User: The target is an RNA pseudouridine synthase from Desulfobacter: MKEKIKIIEQGQGWICAEKPGGMSVHNDPGKDMISRLQERLGPGSTEILQPVHRLDKETSGLLLMATDRDTLAELSDLFAGGKVTKRYKALVHGHFDPPGKARGTWDSPLTKSAGGRTDPRGPGKQIEALTRYRVLDQSLHYTLLDIELFTGRKHQIRRHAKLAGHPVVGDPRYGSPRALEFLKTQKQFDAMGLHACFLQFRDKDRAVTLELPDLPPEVARLFEEDRA

The starting design is an 84-residue minibinder: MSDEALDEEGLEKLLDENLAEAFEFMSSYDGDNLEEAMEKYEKMIREMREELIKRGASEEILQDFDRVSEMLKAEIKLKAKRKQ

This is the structural model for those sequences.
């Protein structure tokens, strides 16, 4: 039984839906977010259906899509111009100092292409990247972060978290292969702890706030079970 | 002799081999005699960590080792608790 794509809110010329982790935004016909939402909406229901930003396949959360060409151009300009507030919840390995209070900025420059586990910055010309984090809570082995993005480089949160020594829990590219095996076999966790939970932008003169208040159930379960 | 330090690829392989052994220890633990099992586990982990350092392991490799070995340690304790 296939779960329906959850529509969070609709506005003039746009739809916001919740992308599950493990689903591509596009380029996987019949299985990607666009295909699945188009199927739900029905053929010809909108002029277009096109994302105005991207989420990694493994990342869950809010995905904003334009339903007409004028809105696509307008929202794309907002994202390109840094006029959209984007926040995530991230479950990462380890603890910050001081516990429960840490906040800060990750600003290591990153390449346009993805990095690797041993070189998260990537090869080639580096471009500015800026991530702000704040500790929300800690368990025995993990920390839950509130993340605000100011740039949108490929895998930015995942690469910055790895560089900080706190890789995202369940990250198949930047995480430890043995930590992934432990999570899968001992905790039945086959997801990634990164959730796009907040978008805010101005739709013309109106402020729009889109939120997902809860973590994905599997991420929440992993965290709560890890409390001593 | 020049066989003490390993390059990055060799260090990653040693890390994987050590953690696979630690995982096998945890998986084979039956839940009995926790104090004895913990002494054996901690000795094994200490020796593995010392070898990684001797071979030139970076702070990143040691951090990965410590994280996984601590998670496995908690599972050993949990298996003992479930048995009781």
């Amino acid at each position: 039984m296939k779960e329906k794509i959850k529509i969070i809110e609709q506005g003039q010329g746009w739809i916001c839906a919740e992308k599950p982790g493990g689903m591509s935004v596009h380029n996987d016909p019949g299985k990607d977010m666009i295909s699945r939402l188009q199927e739900r909406l029905g053929p010809g229901s909108t002029e277009i259906l096109q994302p105005v930003h991207r989420l990694d396949k493994e990342t869950s959360g809010l995905l904003l899509m334009a339903t007409d060409r004028d809105t696509l151009a307008e929202l794309s300009d907002l994202f390109a111009g840094g006029k959209v507030t984007k926040r995530y919840k991230a479950l990462v390995h380890g603890h910050f100092d001081p516990p429960g209070k840490a906040r800060g900025t990750w600003d290591s420059p990153l390449t346009k292409s993805a990095g690797g586990r041993t070189d998260p910055r990537g090869p080639g010309k580096q471009i500015e990247a800026l991530t702000r984090y704040r500790v929300l809570d800690q368990s025995l082995h993990y920390t839950l972060l509130d993340i605000e993005l100011f740039t949108g480089r490929k895998h930015q949160i995942r690469r910055h978290a790895k560089l900080a020594g706190h890789p995202v829990v369940g990250d198949p590219r930047y995480g430890s292969p043995r930590a992934l095996e432990f999570l899968k076999t001992q905790k039945q966790f086959d997801a990634m702890g990164l959730h796009a939970c907040f978008l805010q932008f101005r739709d013309k003169d109106r402020a729009v706030t889109l939120e997902l208040p809860d973590l994905p159930p599997e991420v929440a379960r992993l965290f709560e079970e890890d409390r001593a | 002799m020049s066989d003490e330090a390993l390059d990055e690829e060799g260090l990653e392989k040693l890390l994987d081999e050590n953690l696979a052994e630690a995982f096998e220890f945890m998986s084979s633990y039956d839940g009995d005699n926790l104090e004895e099992a913990m002494e054996k586990y901690e000795k094994m982990i200490r020796e593995m960590r010392e070898e990684l350092i001797k071979r030139g392991a970076s702070e990143e490799i040691l951090q990965d080792f410590d994280r996984v070995s601590e998670m496995l340690k908690a599972e050993i304790k949990l298996k003992a608790k479930r048995k009781q």

Where do they meet?

Expert: The binder's first and third helices face a helical stretch of the target carrying R178, A179, F182 and Q186, along with strand residue H93, loop residues R117, T118 and H141, and helical K162. All structures and changes in binding here come from computation, not measurement.

User: The first trial is E60->D. What happens?

Expert: It is predicted to improve binding greatly. In helix 3, both glutamate and aspartate form a salt bridge with the target's K162. The shorter side chain may hold that charge with less freedom of movement, but the contacts alone don't explain so large a gain. This variant becomes the current lead.

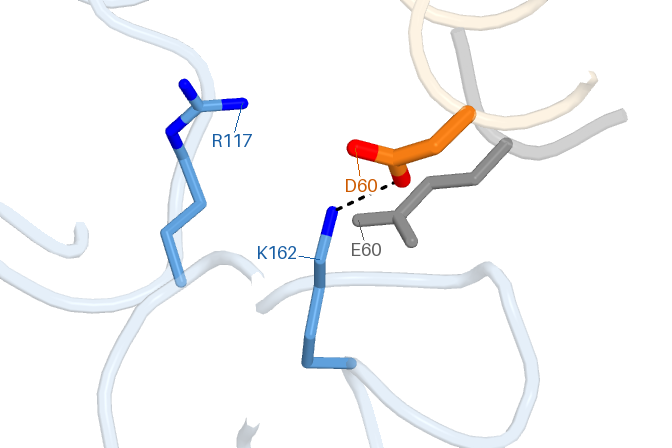
E60->D beside target R117 and K162, with the old side chain gray, the new one orange and target residues blue. Only one of the repeated predictions is pictured each time, with dashes for its possible hydrogen bonds; the text counts only contacts that most of the models share.

User: What about A74->M?

Expert: This variant is predicted to bind much more weakly. Alanine in helix 3 only grazes target L140 and H141, while methionine presses against them. There may be too little room for a long side chain, so the extra contact is no benefit. A74 stays.

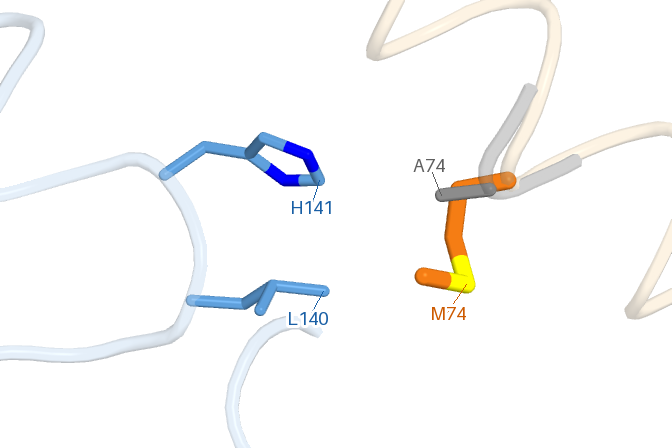
A74->M beside target L140 and H141.

User: And V68->F, in the same helix?

Expert: The swap is predicted to be very damaging. Valine rests against target R178 and A179, and phenylalanine also reaches F182. Elsewhere, helix 1 gains contacts and the salt bridge to target K162 passes from binder D60 to D64, suggesting that the ring forces its surroundings to adjust. The current lead keeps valine.

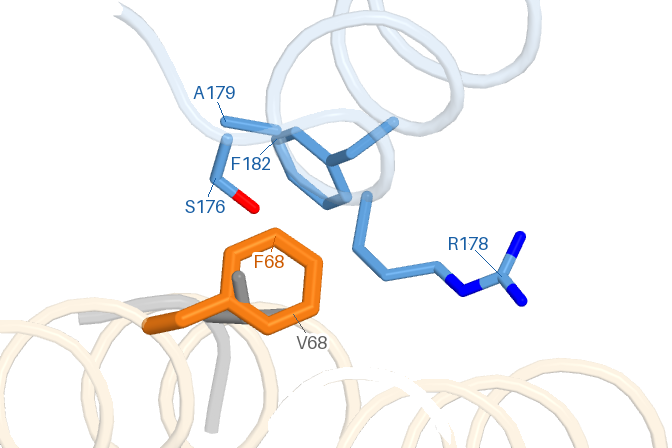
V68->F with target S176, R178, A179 and F182.

User: How does M71->S fare?

Expert: It is predicted to impair binding severely. Methionine in helix 3 lies against target H141, A179 and F182, whereas the serine variant cannot be placed reliably on the target. A small polar group probably leaves this largely nonpolar patch unfilled. M71 is retained.

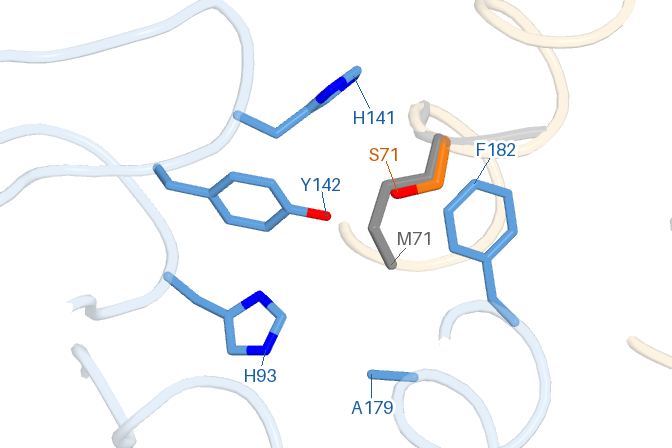
M71->S, overlaid on the earlier design's pose, with target H93, H141, Y142, A179 and F182.

User: What does E12->Q do in helix 1?

Expert: It is predicted to strengthen binding. Glutamate forms salt bridges with target R117 and R178, while glutamine hydrogen-bonds to R117 and touches T118. A neutral amide may be easier to shield from water, though it isn't obvious why that outweighs the salt bridges. Q12 joins D60 in the current lead.

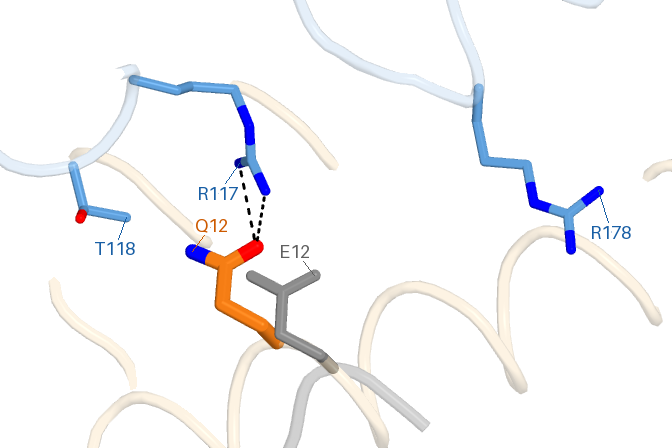
E12->Q near target R117, T118 and R178.

User: How about L72->F?

Expert: Binding is predicted to weaken sharply. Leucine in helix 3 contacts target F182, and phenylalanine adds R178. Although binder D64 gains a salt bridge to target K162, it loses its hydrogen bond to S176, and binder R67 loses its bond to target H166. The bulk may disturb these polar contacts, and the swap is dropped.

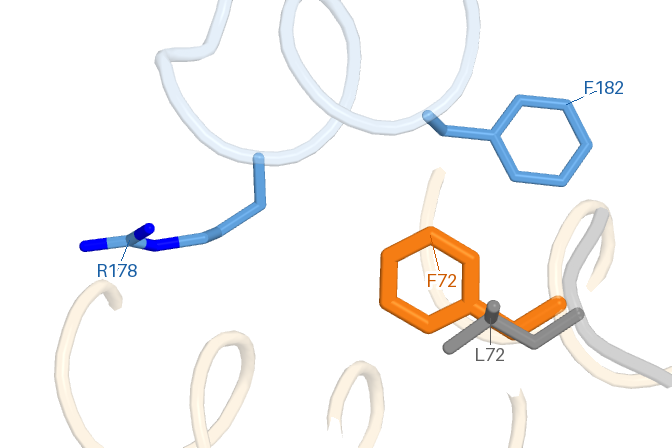
L72->F beside target R178 and F182.

User: What follows from D64->N?

Expert: This is predicted to be highly damaging. Aspartate in helix 3 hydrogen-bonds to target S176, but with asparagine the binder sits differently and the residue bonds to target D107. The side chains are similar in size, so the negative charge probably helps position the binder on this arginine-bearing surface. D64 stays.

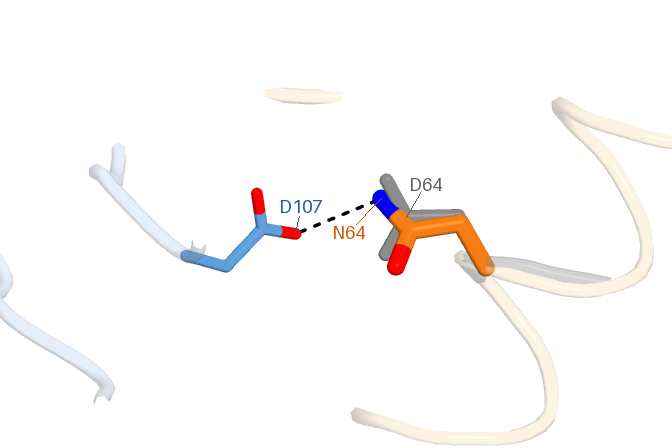
D64->N with target D107, the old binder overlaid on the new pose.

User: And R67->I?

Expert: The variant is predicted to bind more tightly. Arginine in helix 3 touches target H93 and hydrogen-bonds to H166 and the G165 backbone. Isoleucine instead nestles against H93 and P167, whose rings may suit a compact nonpolar group.

The binder also shifts. Its Q12 switches hydrogen-bond partner from target R117 to R178, its L15 meets R178, and its D60 gains a backbone hydrogen bond with R117. Binder F23 and M26 leave target E181 and Q186, respectively. The gain could be local or reflect this wider rearrangement. I67 enters the current lead.

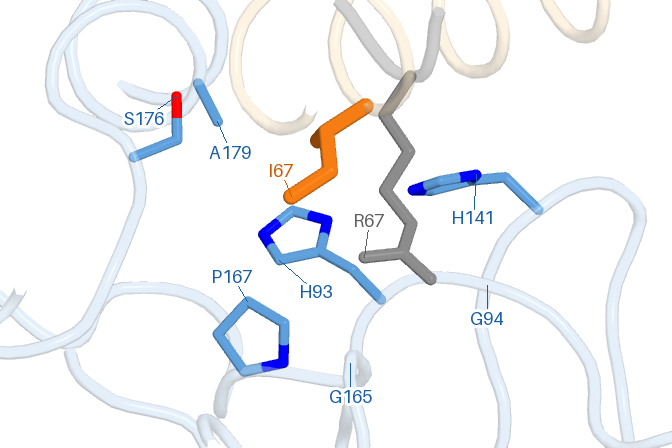
R67->I among target residues including H93, G165 and P167.

User: What is the outcome of F23->H?

Expert: It is predicted to be tolerated, with no clear gain. Phenylalanine in helix 1 meets target F182 and Q186, while the more polar histidine keeps only Q186. This position's contact with F182 therefore seems dispensable. The current lead is unchanged.

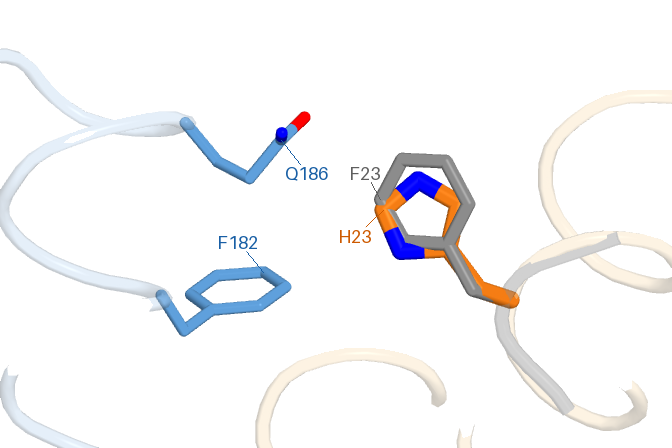
F23->H beside target F182 and Q186.

User: And M26->E, further along that helix?

Expert: Predicted binding stays about the same. In the current lead, methionine has no lasting contact with the target, and glutamate makes none either, so the new charge apparently finds no partner. M26 remains.

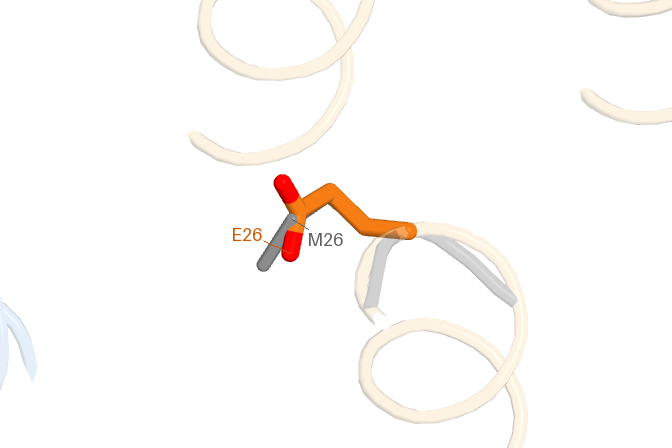
M26->E, with no target residue close enough to draw.

User: What about A5->K?

Expert: This swap is predicted to be neutral. The position lies in a loop near the binder's N-terminus, where neither alanine nor lysine consistently reaches the target. It is not carried forward.

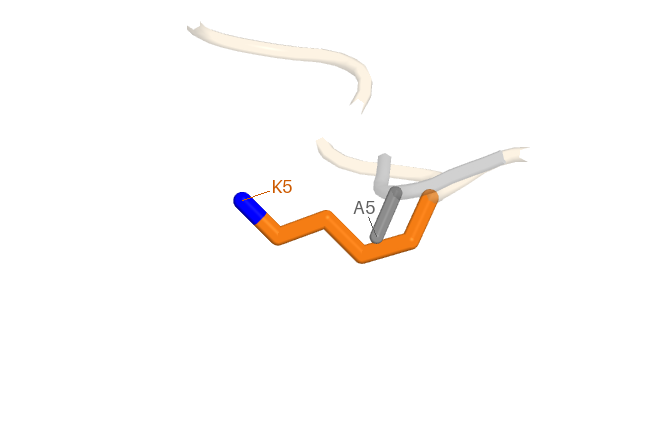
A5->K, with no target residue within drawing range.

User: How does the L72->V trial go?

Expert: Valine is predicted to be tolerated, leaving binding much as it was. Like leucine, it touches target F182. Binder E75 gains contact with F182 as binder F23 loses it, and binder M71 parts from target L183. The position seems to accept a smaller aliphatic group far more readily than an aromatic ring. L72 stays.

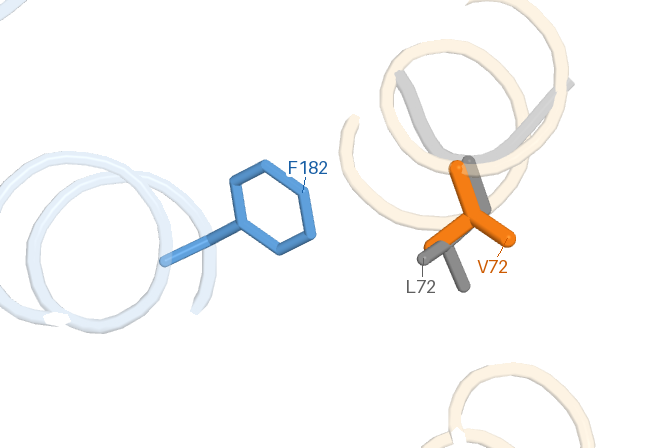
L72->V beside target F182.

User: And D3->E?

Expert: It is predicted to make little difference. Both acids sit in the binder's opening loop without engaging the target steadily, so the extra length presumably has nothing to act on. The current lead keeps D3.

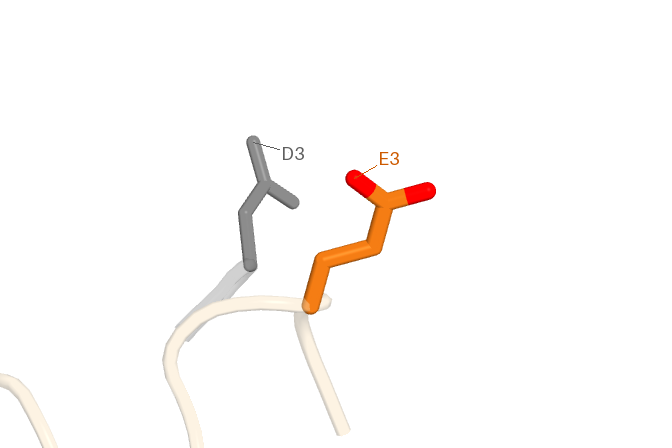
D3->E, the old binder overlaid on the new pose, with no target residue near enough to draw.

User: What does M71->F do?

Expert: It is predicted to impair binding. Methionine now contacts target H93, H141, F182 and L183. Phenylalanine keeps these and adds Y142 and A179, but binder L78 loses contact with target D226. The rigid ring may prop that end of helix 3 away from the target. The swap is set aside.

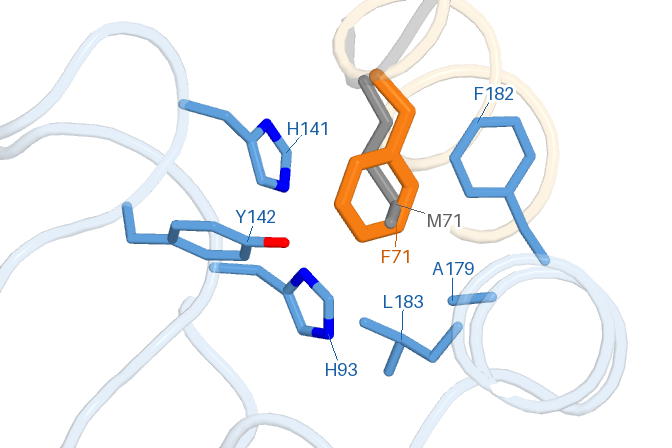
M71->F among target H93, H141, Y142, A179, F182 and L183.

User: And M71->L?

Expert: This variant is predicted to bind about as well as the current lead. Leucine retains target H141 and F182, trading H93 and L183 for Y142 and A179. Binder E75 also replaces binder F23 against F182. Taken with serine and phenylalanine, this suggests a preference for a medium-sized nonpolar side chain. Methionine stays.

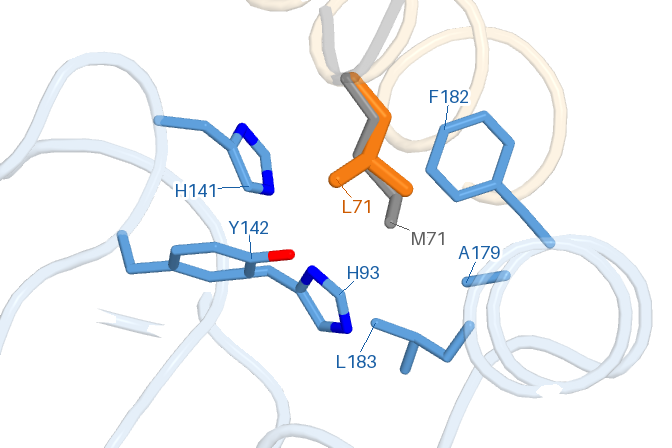
M71->L among target H93, H141, Y142, A179, F182 and L183.

User: Which design comes out best overall?

Expert: The one carrying E60->D, E12->Q and R67->I, which has a confidently modelled interface and is predicted to bind far more tightly than the start: MSDEALDEEGLQKLLDENLAEAFEFMSSYDGDNLEEAMEKYEKMIREMREELIKRGASEDILQDFDIVSEMLKAEIKLKAKRKQ

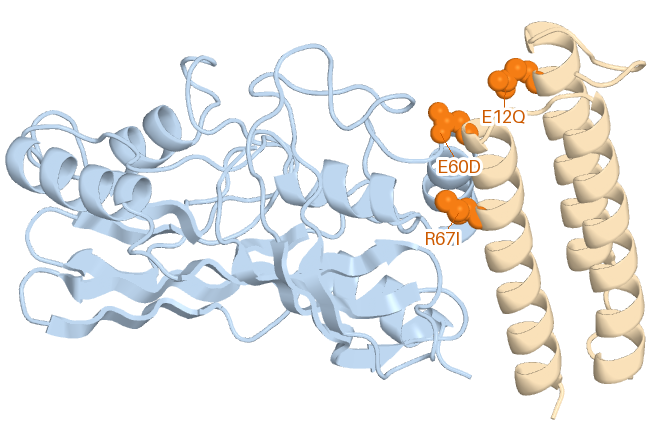
The final complex, with the target pale blue, the binder pale orange and side chains that differ from the start as orange spheres.

User: What does this target want from a binder?

Expert: The predictions favor a third helix with an acidic patch followed by a closely fitted nonpolar face. In the final model, binder D60 pairs with target R117 and K162, while binder D64 pairs with R117 and R178 and hydrogen-bonds to S176. Aspartate is favored over glutamate at 60 and over asparagine at 64.

Along the nonpolar face, they favor isoleucine at 67 against target H93 and P167, valine at 68 against R178 and A179, methionine or leucine at 71 against H141 and F182, leucine or valine at 72, and alanine at 74. In helix 1, binder Q12, L15, D16 and L19 gather around target R178, with glutamine preferred to glutamate at 12. The swaps tried at binder positions 3, 5, 23 and 26 matter little.

The predictions argue against removing the charge at 64, shrinking 71 to serine, lengthening 74 to methionine, or placing phenylalanine at 68, 71 or 72. Those larger side chains touch more of the target, yet each is predicted to weaken binding.